Target, a BrnT family toxin from Treponema: MNIKKHGFSFEQISDVFDDPYFYEIFDENHSDIGHYRFFGLGCINGVSVVATIYTENDRIHLISARLASPKEKTIYEKYCRKING

Starting nanobody, numbered sequentially along its chain: QVQLVESGGGSVQAGGSLRLSCAASGNTFSDLLLGWFRQGPGKEREGVASIYIRGGTTYYTDSVKGRFTISQDNAKNTIYLQMNSLKPEDTAMYFCAGREVRRGRKRPPDKIAYWGRGTQVTVSS

All structures and binding outcomes here come from computation, not from measurement.

## Mutant 1

In the nanobody's CDR3, Arg103 packs on target Tyr23 and Tyr79, while Gly104 pairs backbones with target Phe22. Both backbones hydrogen-bond to Tyr79. What do R103G and G104S do?

Prediction: Computed binding stays about level, and the starting design remains the incumbent. Gly103 pairs backbones with target Glu24, Ser104 keeps the Tyr79 bond, and binder Arg105 gains a salt bridge to target Glu56. These gains may offset the lost contacts.

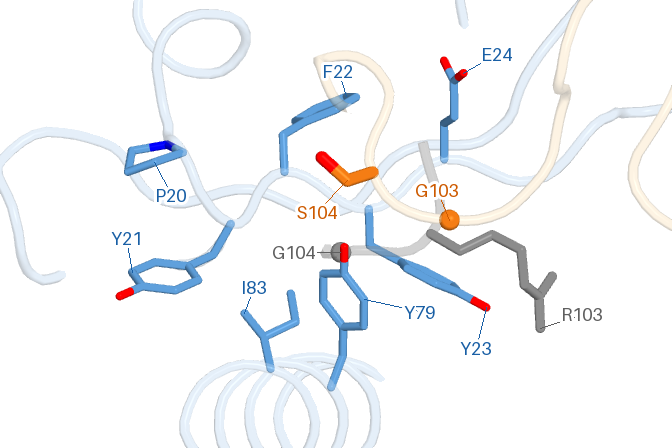
R103G and G104S near target Phe22, Tyr23, Glu24 and Tyr79, with old side chains gray, new ones orange and target residues blue. Each close-up shows one of several predicted models, with close polar atoms joined by dashes; some don't hold up in repeat predictions, and the text doesn't count them.

## Mutant 2

Gly55 in CDR2 grazes target Glu28, and binder Arg103 rests on target Tyr23 and Tyr79. How do G55I and R103E compare with the incumbent?

Prediction: This mutant is predicted to bind worse. Ile55 still only grazes Glu28, Glu103 moves to target Ile25, and binder Tyr52 and Thr57 lose interactions with Glu28. Negative charge may suit this acidic surface poorly, though either replacement could be responsible.

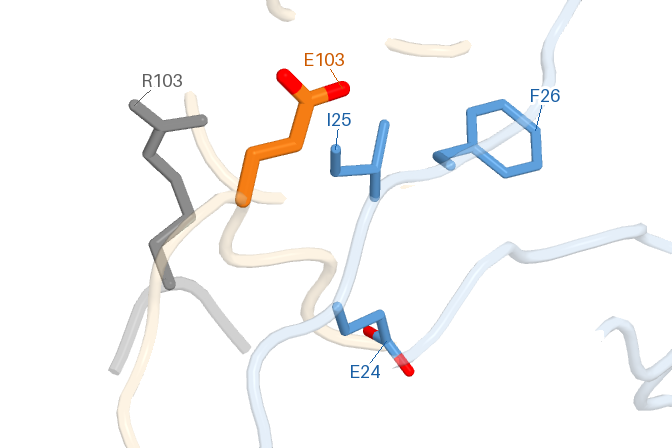
R103E near target Glu24, Ile25 and Phe26, with the old binder laid onto the new pose.

## Mutant 3

Leu33 in CDR1 packs on target Phe26 and Tyr36, and binder Gly104 hydrogen-bonds to target Phe22 and Tyr79. What follows from L33F with G104L?

Prediction: Computed binding goes down sharply. No reliable pose emerges, so contacts cannot explain the result. Both replacements add bulk at the interface, making crowding a possibility.

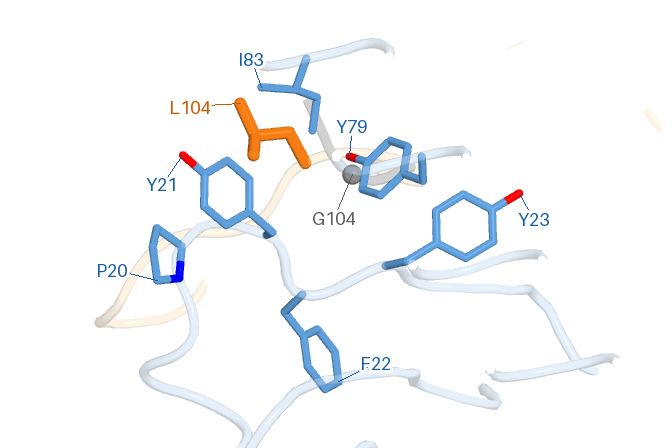
G104L beside target Pro20 through Tyr23, Tyr79 and Ile83.

## Mutant 4

In CDR3, Arg102 packs on target Phe22 and Glu24 and hydrogen-bonds to Asp19 and Glu24; Lys106 lies against target Tyr21. What is the effect of R102V and K106M?

Prediction: There is little change in computed binding. Val102 only brushes Glu24, and Met106 settles on target Pro20. The contacts do not explain why losing so much at 102 costs so little.

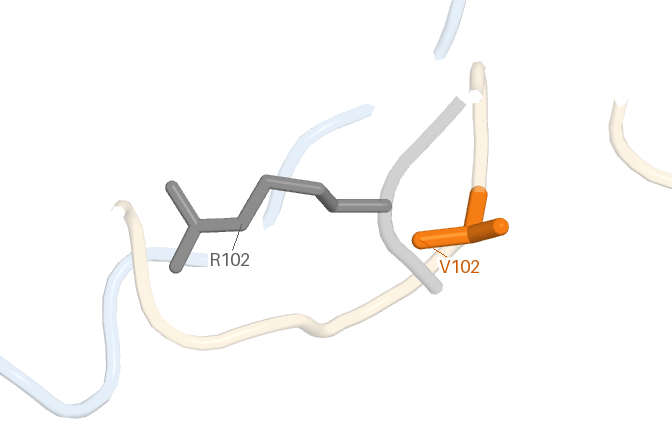
R102V, with the old binder laid onto the new pose and no target residue close enough to draw.

## Mutant 5

Thr57 in CDR2 packs on and hydrogen-bonds to target Glu28, while binder Lys106 touches target Tyr21. Where do T57S and K106F leave binding?

Prediction: The mutant is predicted to bind about as well as the incumbent. Ser57 preserves both interactions, suggesting that threonine's methyl group is dispensable. Phe106 packs on target Pro20, and binder Arg103 leaves target Tyr23.

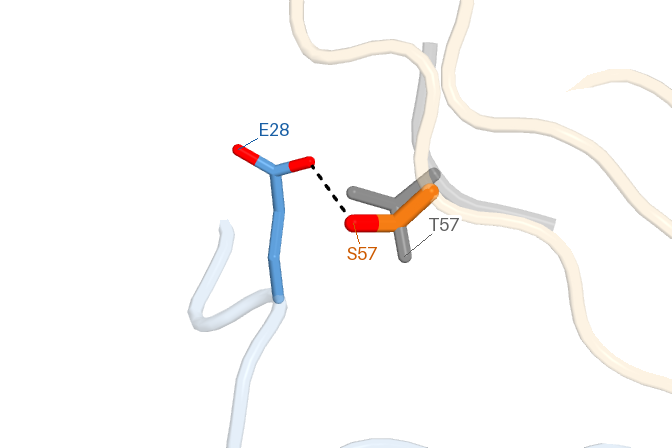
T57S next to target Glu28.

## Mutant 6

Binder Lys106 contacts target Tyr21, whereas Asp110, also in CDR3, has no lasting contact with the target. How does K106Y with D110E fare?

Prediction: Computed binding is essentially unchanged, so the starting design is still the incumbent. Neither new residue holds a steady contact, and binder Arg103 again leaves target Tyr23. The lysine's contact appears expendable.

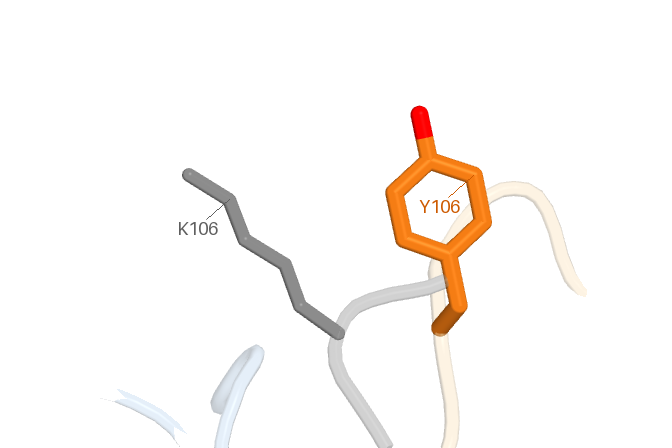
K106Y, with the old binder laid onto the new pose and no target residue near enough to show.

## Mutant 7

Binder Leu33 sits against target Phe26 and Tyr36, and binder Arg103 against target Tyr23 and Tyr79. What happens with L33Y and R103V?

Prediction: The pair is predicted to bind far worse, and no pose can be trusted. Like mutant 3, it puts a ring at 33, which hints at limited room there, although Val103 may contribute.

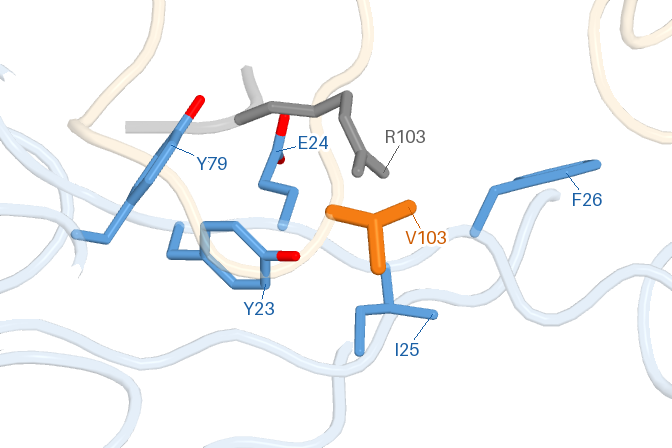
R103V near target Tyr23 through Phe26 and Tyr79, with the mutant laid onto the earlier design's pose.

## Mutant 8

Tyr52 in CDR2 packs on target Phe26 and Glu28, while Ala113 in CDR3 makes no steady target contact. What comes of Y52W and A113Y?

Prediction: Computed binding goes up, and this mutant becomes the incumbent. Trp52 keeps the same partners with a broader ring, and Tyr113 reaches target Glu56, packing on it and forming a hydrogen bond. Binder Arg107 also pairs backbones with target Pro20, and binder Pro109 meets target Asp18. The wider interface probably helps, but the replacements' shares cannot be separated.

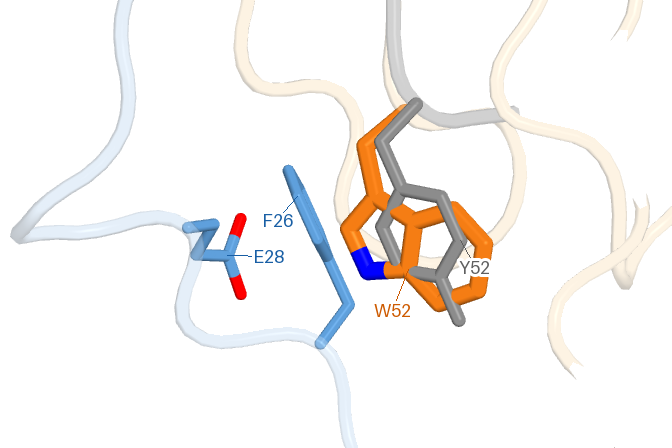
Y52W against target Phe26 and Glu28.

## Mutant 9

In the incumbent, Trp52 covers target Phe26 and Glu28, and Gly104 pairs backbones with target Phe22. How does binding respond to W52H and G104V?

Prediction: It is predicted to be worse, despite new contacts. His52 adds a hydrogen bond to Glu28, and Val104 packs on target Tyr21, Tyr79 and Ile83. The Phe22 pairing disappears, however, and binder Val101 shifts from target Glu24 to Phe26. The smaller ring or the displaced loop could account for the drop.

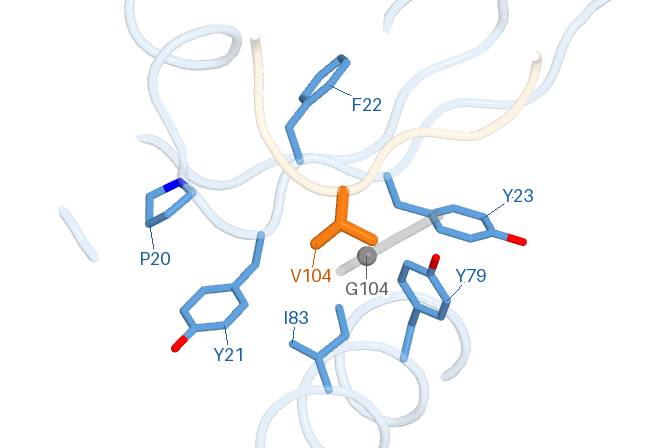
G104V among target Pro20 through Tyr23, Tyr79 and Ile83.

## Mutant 10

Tyr59 in CDR2 spans target Phe26, Glu28, Ser31, Asp32, Ile33 and Tyr36, and hydrogen-bonds to Glu28's backbone. Binder Tyr113 engages target Glu56. What do Y59N and Y113F do?

Prediction: Computed binding goes down steeply. Asn59 merely skims Ser31, Asp32 and Ile33, while Phe113, lacking the hydroxyl, loses Glu56 and only grazes target Asn57. Binder Ser50 also loses its bond to Tyr36. Both tyrosines may matter, Tyr59 for its broad ring and Tyr113 for its hydroxyl.

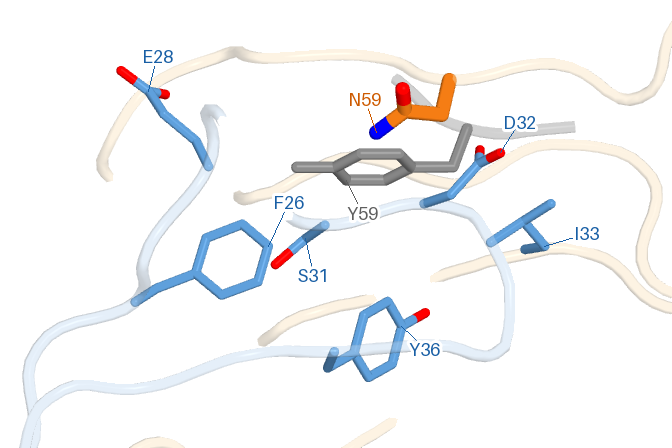
Y59N beside target Phe26, Glu28, Ser31, Asp32, Ile33 and Tyr36.

## Mutant 11

The incumbent's Arg103 packs on target Tyr23, next to the backbone pairing of Gly104 with target Phe22. What is the result of R103K and G104L?

Prediction: The mutant is predicted to bind worse. Lys103 scarcely reaches Phe22, and Leu104 trades its backbone pairing for packing on target Ile83. Binder Arg102 and Arg107 lose their bonds to target Phe17 and Pro20, respectively. A bulky residue at 104 may push the loop off its track.

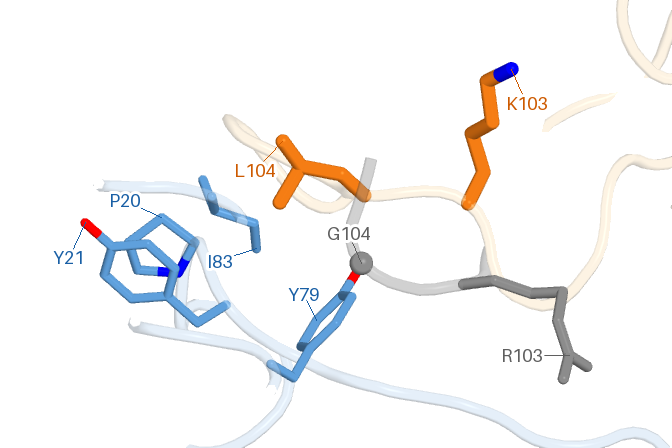
R103K and G104L near target Pro20, Tyr21, Tyr79 and Ile83, with the old binder laid onto the new pose.

## Mutant 12

Binder Leu33 contacts target Phe26 and Tyr36, and binder Gly104 bonds to target Phe22. How do L33M and G104L perform?

Prediction: Computed binding goes down. Met33 keeps both partners and adds target Phe38, but Leu104 rests on target Tyr79 without the Phe22 bond, and binder Pro109 leaves target Asp18. The resemblance to mutants 9 and 11 points toward position 104, without clearing the methionine.

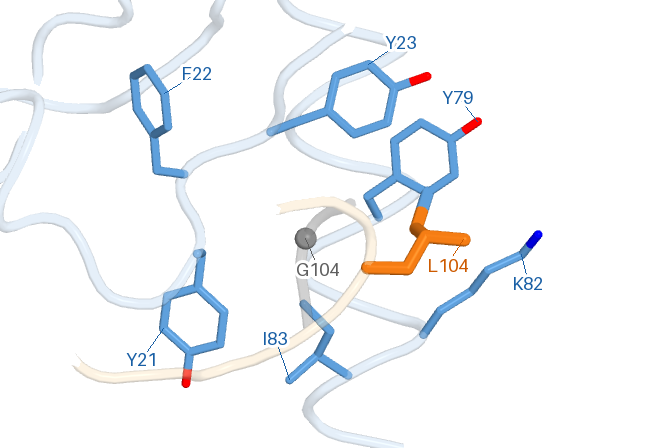
G104L near target Tyr21, Phe22, Tyr23, Tyr79, Lys82 and Ile83.

## Mutant 13

Val101 in CDR3 packs on target Glu24. Binder Arg102 packs on target Phe22 and Glu24 and hydrogen-bonds to Phe17 and Glu24. What about V101K with R102L?

Prediction: The mutant is predicted to bind much worse, in a shifted pose. Lys101 hardly meets Glu24, Leu102 retains only part of the hold on it, and binder Arg103 and Lys106 leave their target tyrosines. Since mutant 4 tolerates losing Arg102, a poor fit for lysine at 101 is plausible, though unproven.

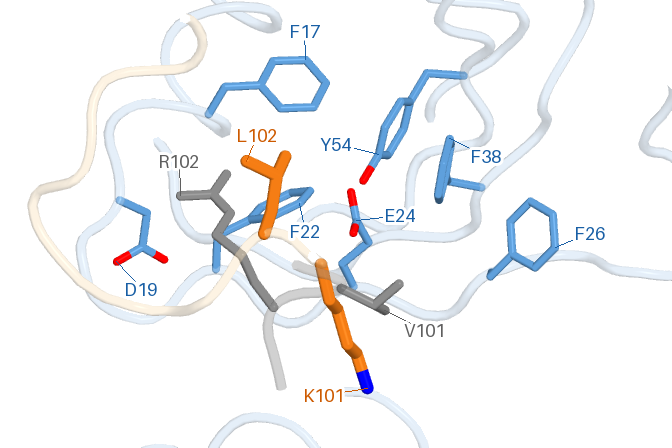
V101K and R102L near target Phe17, Asp19, Phe22, Glu24, Phe26, Phe38 and Tyr54.

## Mutant 14

Binder Leu33 packs on target Phe26 and Tyr36, and binder Lys106 on target Tyr21. What changes with L33F and K106P?

Prediction: Computed binding goes down by a large margin. Both new residues keep the old partners, and binder Tyr59 loses its packing on target Glu28, so contacts explain little. The ring at 33 may fit awkwardly, or proline may constrain CDR3.

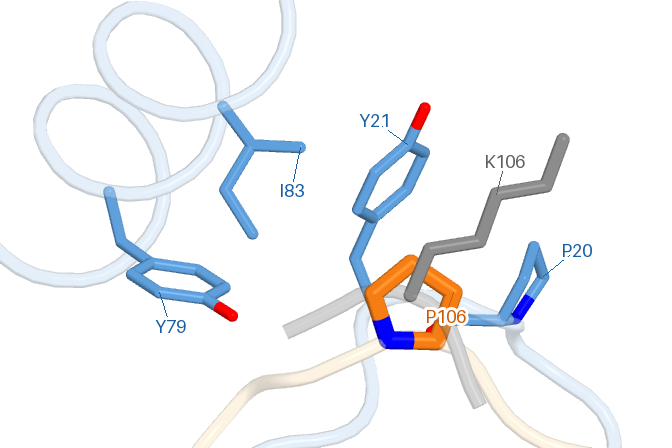
K106P beside target Pro20, Tyr21, Tyr79 and Ile83.

## Mutant 15

Ser50 in CDR2 hydrogen-bonds to target Tyr36, and binder Lys106 touches target Tyr21. How do S50L and K106Y measure up?

Prediction: This mutant is predicted to bind better and takes over as the incumbent. Leu50 swaps the hydrogen bond for packing on target Ile33 and Tyr36, and Tyr106 covers target Pro20 and Tyr21. Binder framework residue Phe37 also meets Ile33, though binder Tyr59 gives up packing on target Glu28 and Tyr36. Because K106Y brings no gain in mutant 6, leucine filling a hydrophobic patch is the likelier cause, but the backgrounds differ.

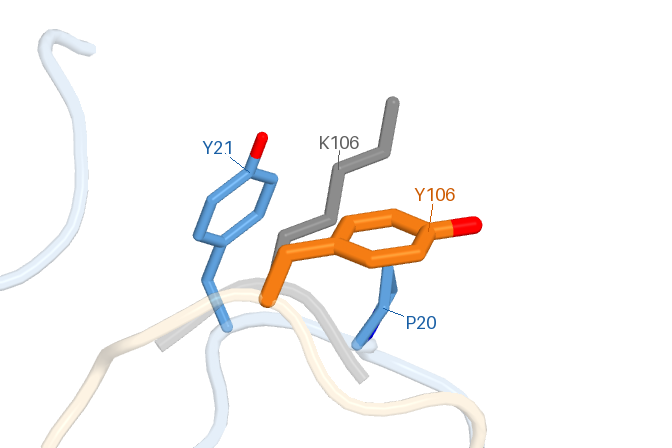
K106Y against target Pro20 and Tyr21.

## Mutant 16

Binder Leu33 still lies on target Phe26 and Tyr36, while Pro108 in CDR3 lightly touches target Pro20. What do L33Y and P108Y bring?

Prediction: A large fall in computed binding, with no dependable pose, leaves the incumbent in place. Every mutant with a ring at 33 fares much worse, suggesting crowding, although each carries another replacement too.

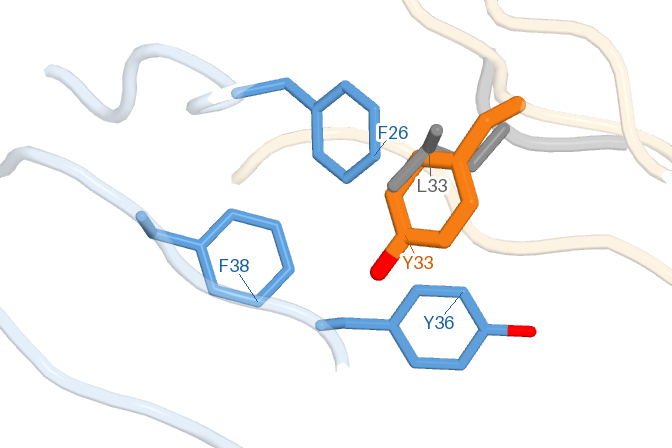
L33Y near target Phe26, Tyr36 and Phe38.

## What the target wants

The best design is mutant 15, carrying S50L, Y52W, K106Y and A113Y. It has a confidently modelled interface and is predicted to bind far better than the starting nanobody.

Its sequence: QVQLVESGGGSVQAGGSLRLSCAASGNTFSDLLLGWFRQGPGKEREGVALIWIRGGTTYYTDSVKGRFTISQDNAKNTIYLQMNSLKPEDTAMYFCAGREVRRGRYRPPDKIYYWGRGTQVTVSS

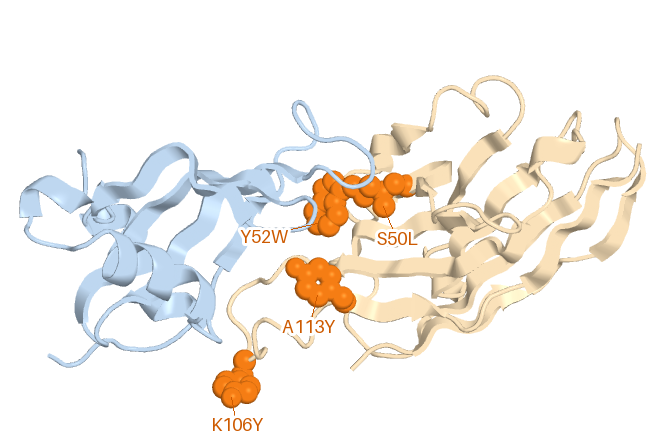
The final complex, with the target pale blue, the binder pale orange and side chains that differ from the start as orange spheres.

The predictions favor hydrophobic cover for target Phe26, Ile33 and Tyr36: leucine at binder positions 33 and 50, tryptophan at 52 and tyrosine at 59. They also favor polar partners for the target's glutamates, with a hydroxyl at 57 for Glu28, Tyr113 for Glu56, and the untested Arg99 bridging Glu24 and Glu56.

Along CDR3, the favored design keeps Val101 and forms backbone bonds from 102, 104 and 107 to target Glu24, Phe22 and Pro20. Glycine, or possibly serine, suits 104, while 106 tolerates several side chains.

Since every replacement comes paired with another, the cautions are inferences. The predictions disfavor rings at binder position 33 and valine or leucine at 104, and cast doubt on shrinking Tyr59, removing Tyr113's hydroxyl, and placing lysine at 101, glutamate at 103 or proline at 106.